Reshaping a nanobody against a sterol-binding domain protein

The target is the sterol-binding domain protein from Dethiobacter alkaliphilus: MDVTDFLPQVMEILDEISDDLTDMNAVFQLELKNTQTETYQLKITAGKSKWAEGTPFAATCTIKISVKDFRDLMQGKMNPTVALLTGKVKIQGDRKQLQKLQSILKKHYRDVPEIF

Our starting binder is this nanobody, numbered sequentially along its chain: DVQLVESGGGSVQAGGSLRLSCAASGKTDSITYLGWFRQAPGKEREGVAAGDVRDGKTYYADSVKGRFTVSLDNAENTVYLQMNSLKPEDTALYYCAAVEVPEDGNGGRFLTFYWGQGTQVTVSS

Co-folded model of the target and the binder:
């Protein structure tokens, strides 16, 4: 799954649960390392979400991972906890916002991966 | 709940060895992983190596494979990091970490990390 296919799917999910996101104000930055780093942001403001390429907003939580490891993680080929323990995934900033988002998603969807 | 105390840090020449230890105490029966993170000046904290206390499997960052070895003493709730062939880029503050993985898949619970205070490792060229 390519990241440009993944982000719109996440946006559809977030739109469906927008009432649970009314208290969230966060910018999740995803840095995908390849030969060059590709950066994407997911901004959530009072139930509204949008994504962008680059860094148009000030990030509150940044997730750093290689393109290969991101693909492996999304395909279920990688244990997320082990990825963090071995430095394949790095989290910078307010990780509590990421944990809150994961908690909200788990209330609505059975198959949400435990990432953090 | 869980207290972690590191020891064994210090200064060493490139190519040298150090052995870190971390004793866990308190409510340790729910801990799934014991391991090590490090943070160099100006860099984010990164995972280095860990062991699964349930089955003894060990995991390593690519940058330390073949040089570092994690071992677990479950009877003493202690994790060790044997660091061989040290390089200047290994210089960092090393933190012991304990990770509690939630048992219920639908409970909305998170990974819980417990951290030690850190022990400095300095490798000079």
């Amino acid at each position: 799954m390519d990241v440009t296919d993944f982000l719109p799917q996440v946006m559809e999910i977030l739109d469906e649960i927008s009432d649970d996101l009314t208290d969230m104000n966060a910018v999740f930055q995803l840095e995908l390392k390849n030969t060059q780093t590709e950066t994407y942001q997911l901004k959530i403001t009072a139930g509204k979400s949008k994504w962008a390429e680059g860094t148009p907003f000030a990030a509150t939580c940044t997730i750093k991972i290689s393109v290969k490891d991101f693909r492996d993680l999304m395909q279920g080929k990688m244990n997320p906890t082990v990825a963090l323990l071995t430095g394949k995934v790095k989290i910078q900033g307010d990780r509590k916002q990421l944990q809150k988002l994961q908690s909200i998603l788990k209330k609505h969807y059975r198959d949400v991966p435990e990432i953090f | 709940d869980v207290q972690l105390v590191e020891s064994g840090g210090g200064s060493v020449q490139a190519g040298g060895s150090l052995r870190l230890s971390c004793a866990a105490s308190g409510k340790t029966d729910s801990i799934t992983y014991l391991g090590w993170f490090r943070q160099a000046p100006g860099k984010e904290r990164e995972g280095v190596a860990a062991g699964d206390v349930r089955d003894g499997k060990t995991y390593y960052a690519d940058s330390v494979k073949g040089r570092f070895t994690v071992s677990l003493d479950n009877a003493e709730n202690t994790v060790y990091l044997q660091m061989n062939s040290l390089k200047p880029e290994d210089t960092a503050l090393y933190y012991c970490a304990a990770v509690e993985v939630p048992e219920d898949g639908n409970g909305g619970r998170f990974l819980t990390f417990y951290w030690g205070q850190g022990t400095q490792v300095t490798v000079s060229s």

Every structure and outcome we discuss is a computed prediction, untested by experiment.

Step 1. We begin with Y33→R + V99→D + N106→T in the binder. Y33, in CDR1, rests against target T81, V82 and L85; in CDR3, V99 grazes target T81 and L85, and N106 has no steady partner. The variant is predicted to be strongly affinity-lowering, so the starting design remains the running best. No reliable pose emerges. Charges beside a largely nonpolar patch may be costly, but we cannot separate the replacements.

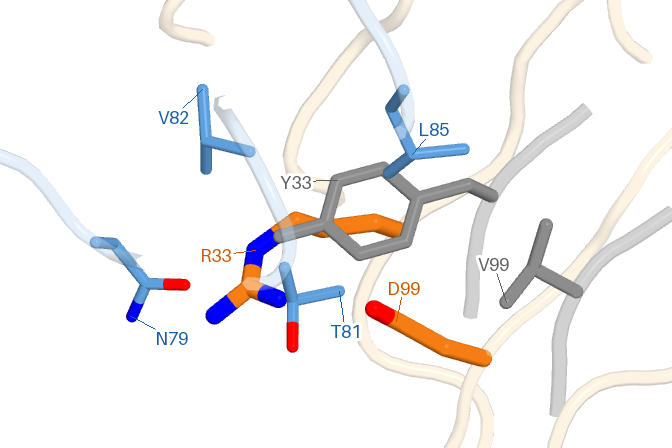
Y33→R and V99→D, with old side chains in gray, new ones in orange, and target N79, T81, V82 and L85 in blue. Throughout, dashed lines are the polar contacts of just the one model drawn; the text goes by what most predictions agree on, which may be fewer bonds.

Step 2. Now take A50→L + V99→T + F110→N. A50, in CDR2, meets target L85, V99 brushes target T81 and L85, and F110, in CDR3, lies against target Q99 and S103. The modelled complex holds together far less tightly than the running best. Its geometry is uncertain, so crowding at binder position 50 and the missing aromatic ring are only possible causes.

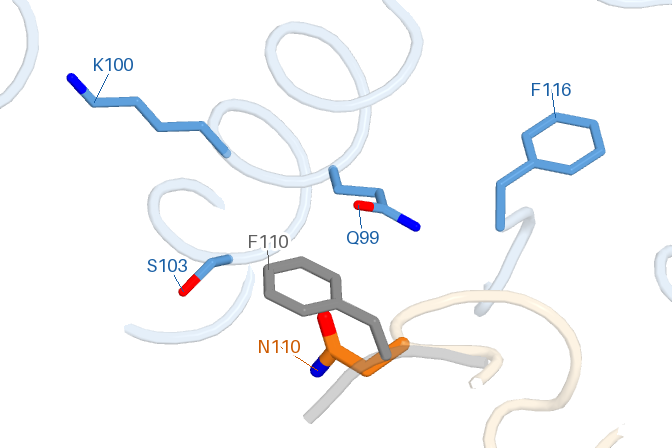
F110→N, with the variant laid onto the earlier pose, beside target Q99, K100, S103 and F116.

Step 3. Consider G108→A, at a CDR3 glycine that only skims target S103 and K106. In predicted binding against the running best, the advantage goes to the variant, and we carry it forward. A108 nestles against target Q102, S103 and K106. Hydrogen bonds also appear from binder E44 to target Q92, and from binder D104 and N106 to target S103. The methyl group probably fills a small space and steadies the loop.

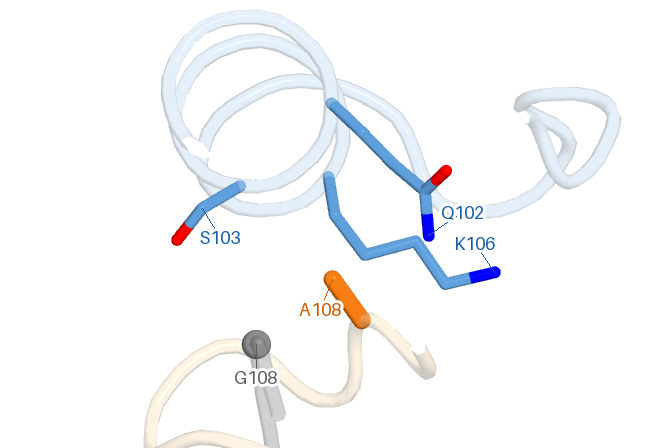
G108→A with target Q102, S103 and K106.

Step 4. Next comes D104→H + G107→A + F113→R, all in CDR3. D104 hydrogen-bonds to target S103, G107 grazes target K106, and F113 leans on target L84, L85 and R95. The prediction is a far looser binder than the running best, with no dependable pose. An arginine facing leucines and another arginine looks unfavorable, though the other replacements may contribute.

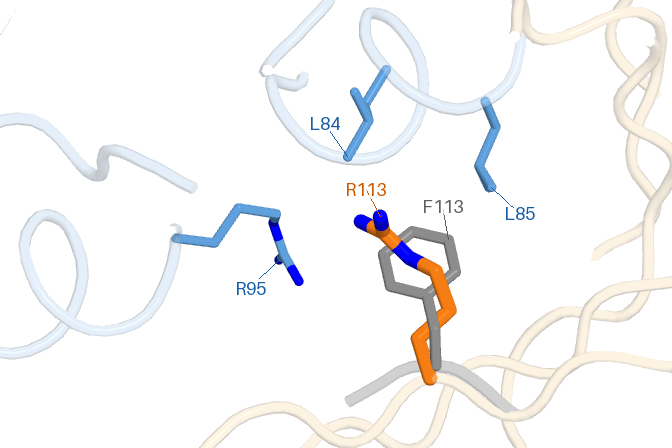
F113→R, with the variant laid onto the earlier pose, beside target L84, L85 and R95.

Step 5. Here we have N106→Y. The asparagine hydrogen-bonds to target S103, including its backbone, and touches target K107. The computed affinity trails that of the running best. The tyrosine finds no steady partner, binder D104 and A108 lose target S103, and binder E44 loses target Q92. In this version of the loop, the asparagine seems to help position its neighbors.

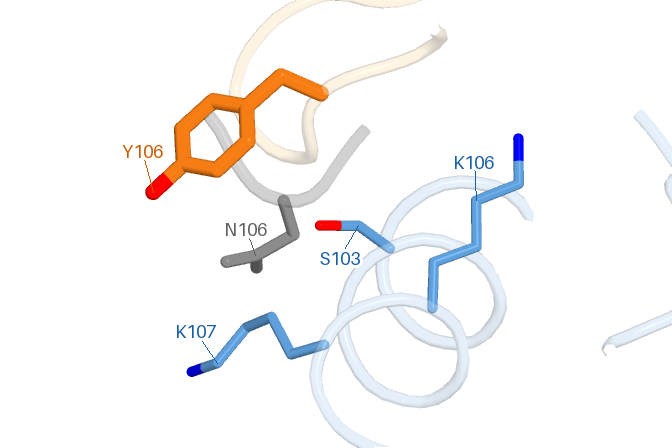
N106→Y with target S103, K106 and K107.

Step 6. We turn to V99→Y, where the valine just reaches target L85. This replacement is predicted to lower affinity sharply. The tyrosine contacts target T81 and hydrogen-bonds to it, while the salt bridge from binder framework residue E46 to target K90 disappears. Perhaps the bulky ring disturbs how the binder sits; a new hydrogen bond need not mean a net gain.

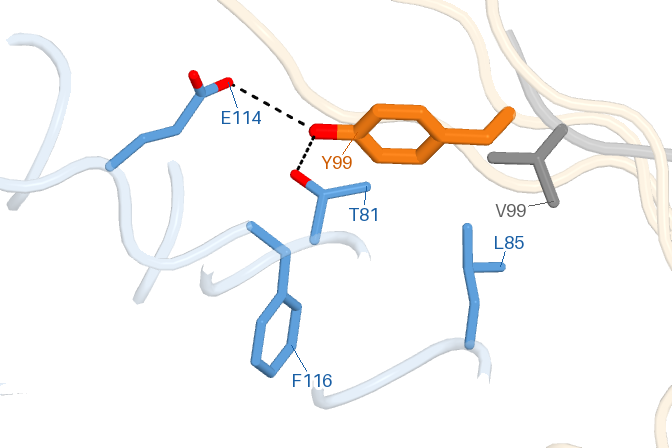
V99→Y with target T81, L85, E114 and F116.

Step 7. Now consider Y33→F + Y59→D + F110→W. Y33 touches target T81 and L85, Y59 in CDR2 covers target V82, and F110 meets target Q99. The modelled complex is less tight than the running best, and the pose shifts. F33 and W110 keep those partners, but D59 meets target K88 instead. Despite new hydrogen bonds to target N79 and K88, the salt bridges from binder E44 to target K64 and binder E46 to target K90 break, which may outweigh the gains.

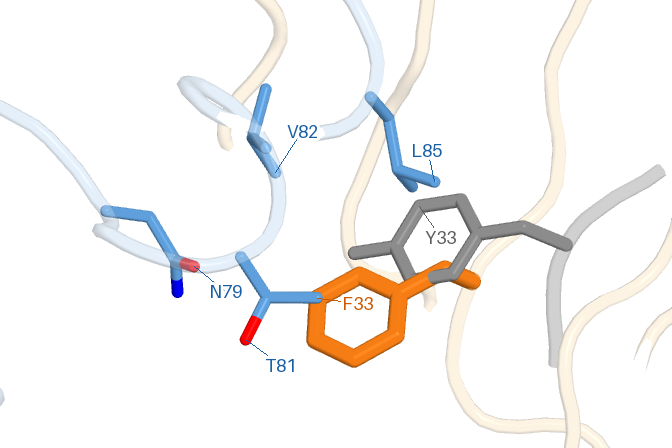
Y33→F with target N79, T81, V82 and L85.

Step 8. Take D104→T + N106→F + F113→L. D104 and N106 hydrogen-bond to target S103, N106 also touches target K107, and F113 sits against target L84, L85 and R95. On predicted binding, the running best has the advantage. Neither T104 nor F106 holds a steady contact, and L113 only brushes target L84 and R95. Binder A108 and R109 lose contacts too, suggesting a general loosening of CDR3.

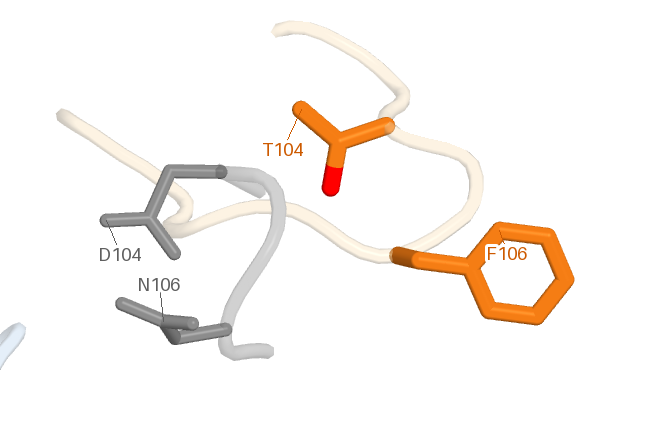
N106→F and D104→T, with the old binder laid onto the new pose and no target residue near enough to draw.

Step 9. In Y59→F + D104→F + N106→H, we replace the tyrosine on target V82 and the same hydrogen-bond partners of target S103. We expect a looser binder than the running best from this model. F59 still covers target V82, but F104 and H106 make no lasting contact. That points toward the loop replacements, without isolating either.

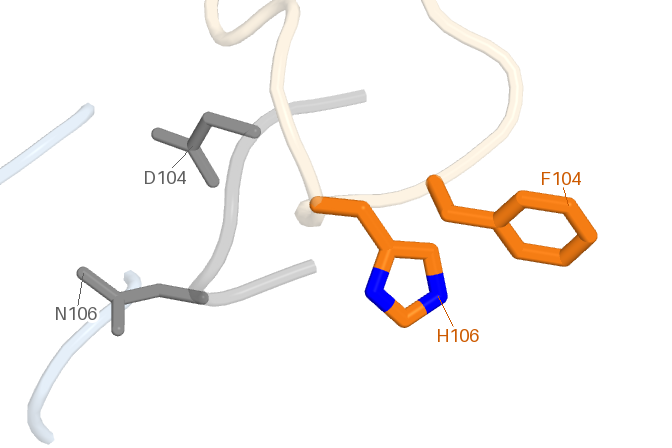
N106→H and D104→F, with the old binder laid onto the new pose and no target residue within drawing range.

Step 10. Next is P102→T + N106→Y + F110→I, all in CDR3. P102 has no steady partner, N106 engages target S103 and K107, and F110 touches target Q99. The predicted affinity exceeds that of the running best, so all three replacements join G108→A. T102 remains unengaged, I110 keeps target Q99, and Y106 lies against target K106 and K107. Binder R109 trades its backbone hydrogen bond to target Q102 for one to target E114, and reaches target P80. Recall that N106→Y alone lowers predicted affinity. Its companions may reshape the loop so that the ring can meet the lysines' hydrocarbon stems.

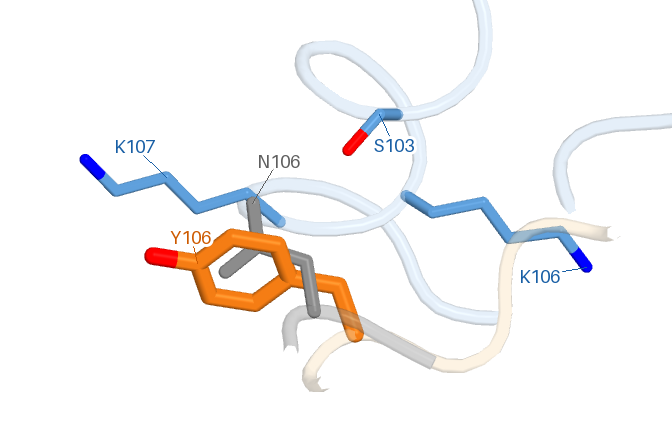
N106→Y beside target S103, K106 and K107.

Step 11. We move to L111→Y. This CDR3 leucine contacts target T81 and F116 and makes a backbone hydrogen bond to target R95. The variant is predicted to be affinity-lowering. The tyrosine keeps the packing partners and hydrogen-bonds to target T81, but the link to target R95 is gone. The larger ring may fit less comfortably here.

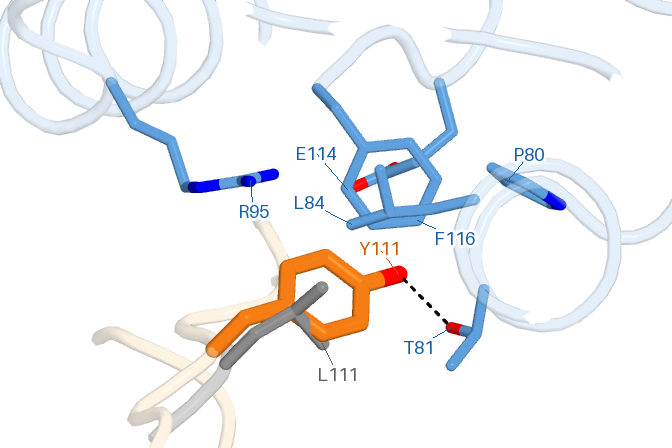
L111→Y with target P80, T81, L84, R95, E114 and F116.

Step 12. Consider A108→R, where the alanine sits against target S103 and K106. The modelled complex binds far less tightly than the running best. The arginine retains only target S103, binder D104 loses its hydrogen bond, and binder Y106 leaves target K106 and K107. A long, positive side chain probably suits neither the tight space nor the nearby lysines.

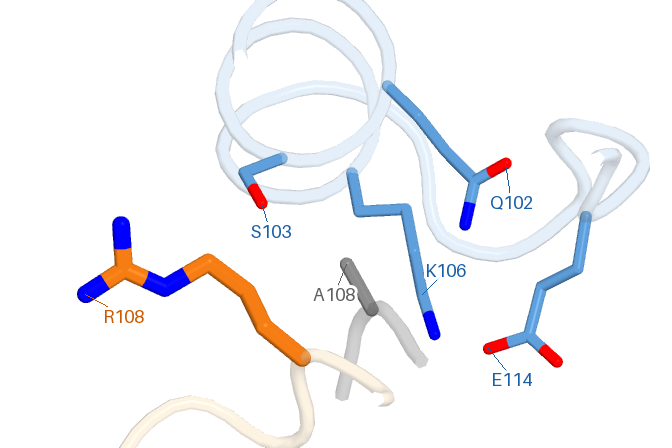
A108→R with target Q102, S103, K106 and E114.

Step 13. Now we have A50→G + R109→N + L111→G. A50 touches target L85; R109 touches target P80 and forms a salt bridge with target E114; L111 engages target T81, R95 and F116. Predicted binding favors the running best. G50 loses steady contact, N109 makes only a backbone hydrogen bond to target T81, and G111 scarcely reaches the target. New contacts with target L84, L85 and T86 apparently cannot repay what the shorter side chains give up.

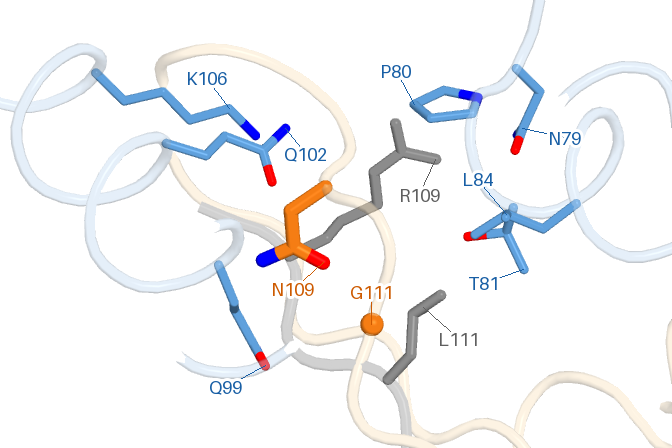
R109→N and L111→G with target N79, P80, T81, L84, Q99, Q102 and K106.

Step 14. Take Y106→K + I110→L + L111→I. Y106 rests on target K106 and K107, I110 on target Q99, and L111 on target T81 and F116. Together these are expected to make a far looser binder than the running best. The new lysine and leucine lack steady partners, although I111 touches target F116 and makes a backbone hydrogen bond to target Q99. Repulsion between lysines is plausible, as is a poor fit from altered branching.

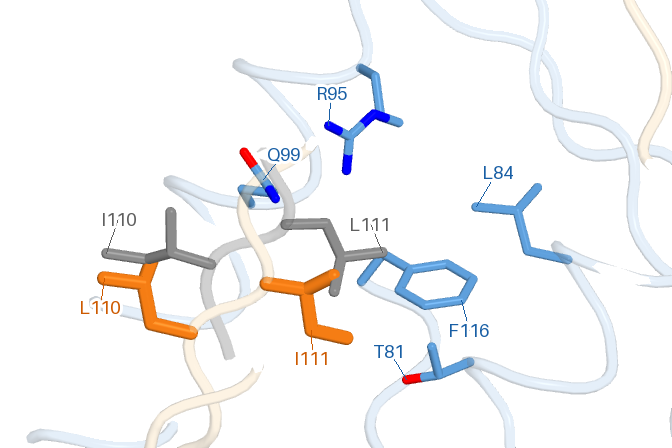
L111→I and I110→L with target T81, L84, R95, Q99 and F116.

Step 15. Here is Y33→F + V99→A + Y106→H. Y33 covers target T81, V82 and L85, V99 grazes target L85, and Y106 meets target K106 and K107. The computed affinity falls short of the running best's. F33 and H106 keep the same partners and A99 brushes target T81, so local contacts explain little. Elsewhere, binder I110 loses target Q99, binder D62 its salt bridge to target K88, and binder R109 its backbone hydrogen bond to target E114.

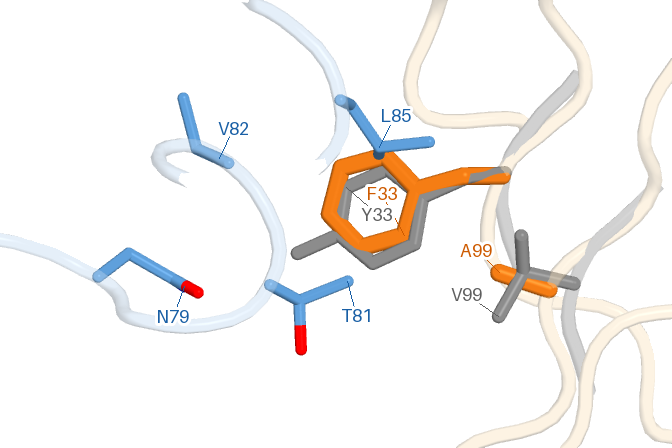
Y33→F and V99→A with target N79, T81, V82 and L85.

Step 16. We turn to D104→R, at the aspartate that hydrogen-bonds to target S103. This variant is predicted to reduce affinity. The arginine settles on nothing, and binder Y106, A108 and R109 all shed contacts. The short hydrogen-bond acceptor probably helps anchor the loop, and a positive charge may be unwelcome near the target's lysines.

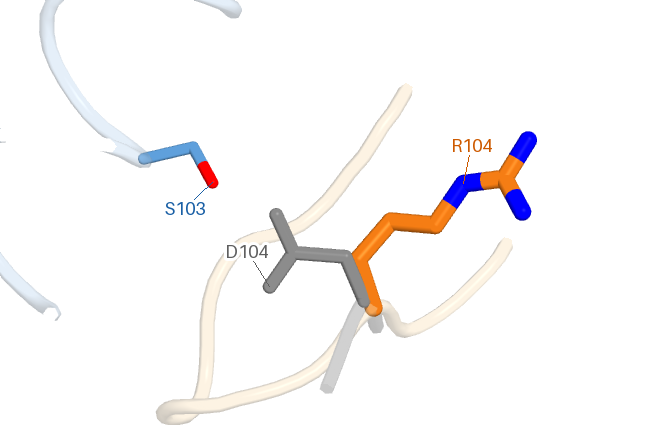
D104→R with target S103.

Step 17. Consider L111→D, at the leucine that engages target T81, R95 and F116. The modelled complex is about as tight as the running best, which we keep. The aspartate leaves target F116 but hydrogen-bonds to target T81 and forms a salt bridge with target R95. These gains seem to offset the lost packing and the lost salt bridges of binder D62 and R109.

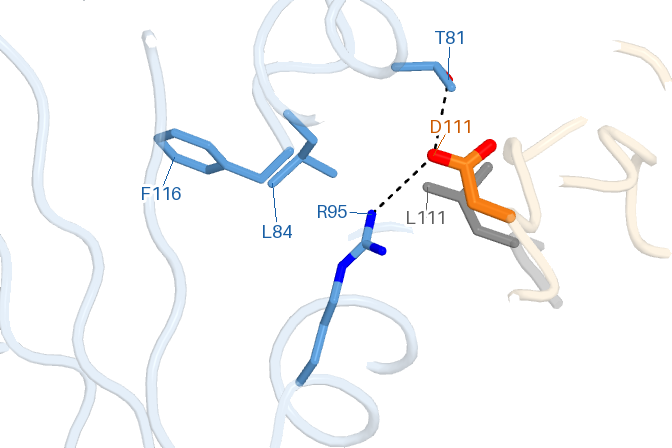
L111→D with target T81, L84, R95 and F116.

Step 18. With L111→E, a longer acid replaces that same leucine beside target T81, R95 and F116. Predicted binding is roughly a tie, and the running best stays. The glutamate likewise hydrogen-bonds to target T81 and pairs with target R95, while losing target F116; binder F113 also slips off target R95. Again, polar gains appear to balance lost packing.

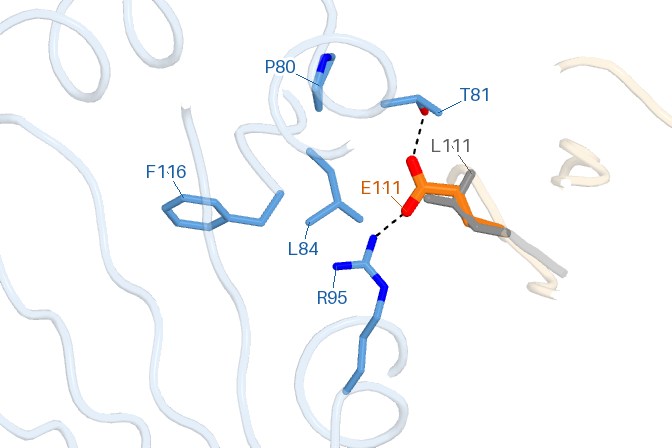
L111→E with target P80, T81, L84, R95 and F116.

The overall best is the design from step 10, carrying P102→T + N106→Y + G108→A + F110→I. It is predicted to bind far better than the start, with a confidently modelled interface.

Its sequence is: DVQLVESGGGSVQAGGSLRLSCAASGKTDSITYLGWFRQAPGKEREGVAAGDVRDGKTYYADSVKGRFTVSLDNAENTVYLQMNSLKPEDTALYYCAAVEVTEDGYGARILTFYWGQGTQVTVSS

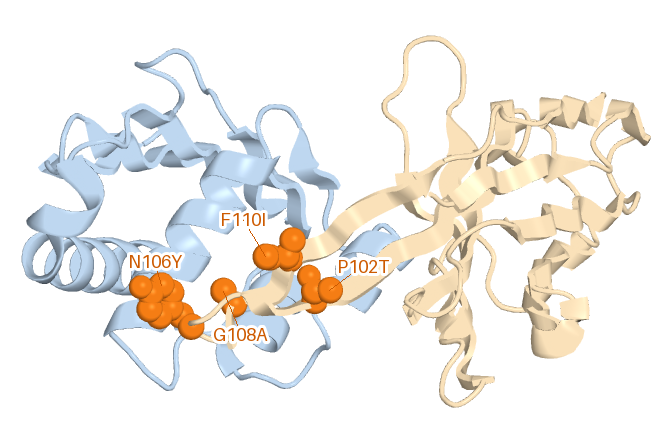
The whole final complex, with the target in pale blue, the binder in pale orange and side chains that differ from the start as orange spheres.

So what does this target want? The predictions favor nonpolar cover for target T81, V82, L84 and L85, supplied by aromatic Y33, F37, Y59 and F113 and small A50, with a backbone hydrogen bond from binder V48. Framework acids E44, E46 and D62 pair with the target's lysines K64, K88 and K90. These roles rest on modelled contacts, since none of these binder residues is replaced alone.

In CDR3, the predictions favor a small alanine at 108 and an aspartate at 104 facing target S103. Binder R109 pairs with target E114, and I110 rests on target Q99. Tyrosine at 106 is favored in the company of T102 and I110, but not alone. Position 111 accepts either leucine or an acid that reaches target R95.

Above all, the predictions argue against tyrosine at binder position 99 and arginine at 108, and less strongly against arginine at 104 and tyrosine at 111. They favor side chains that fit while leaving their neighbors' contacts in place.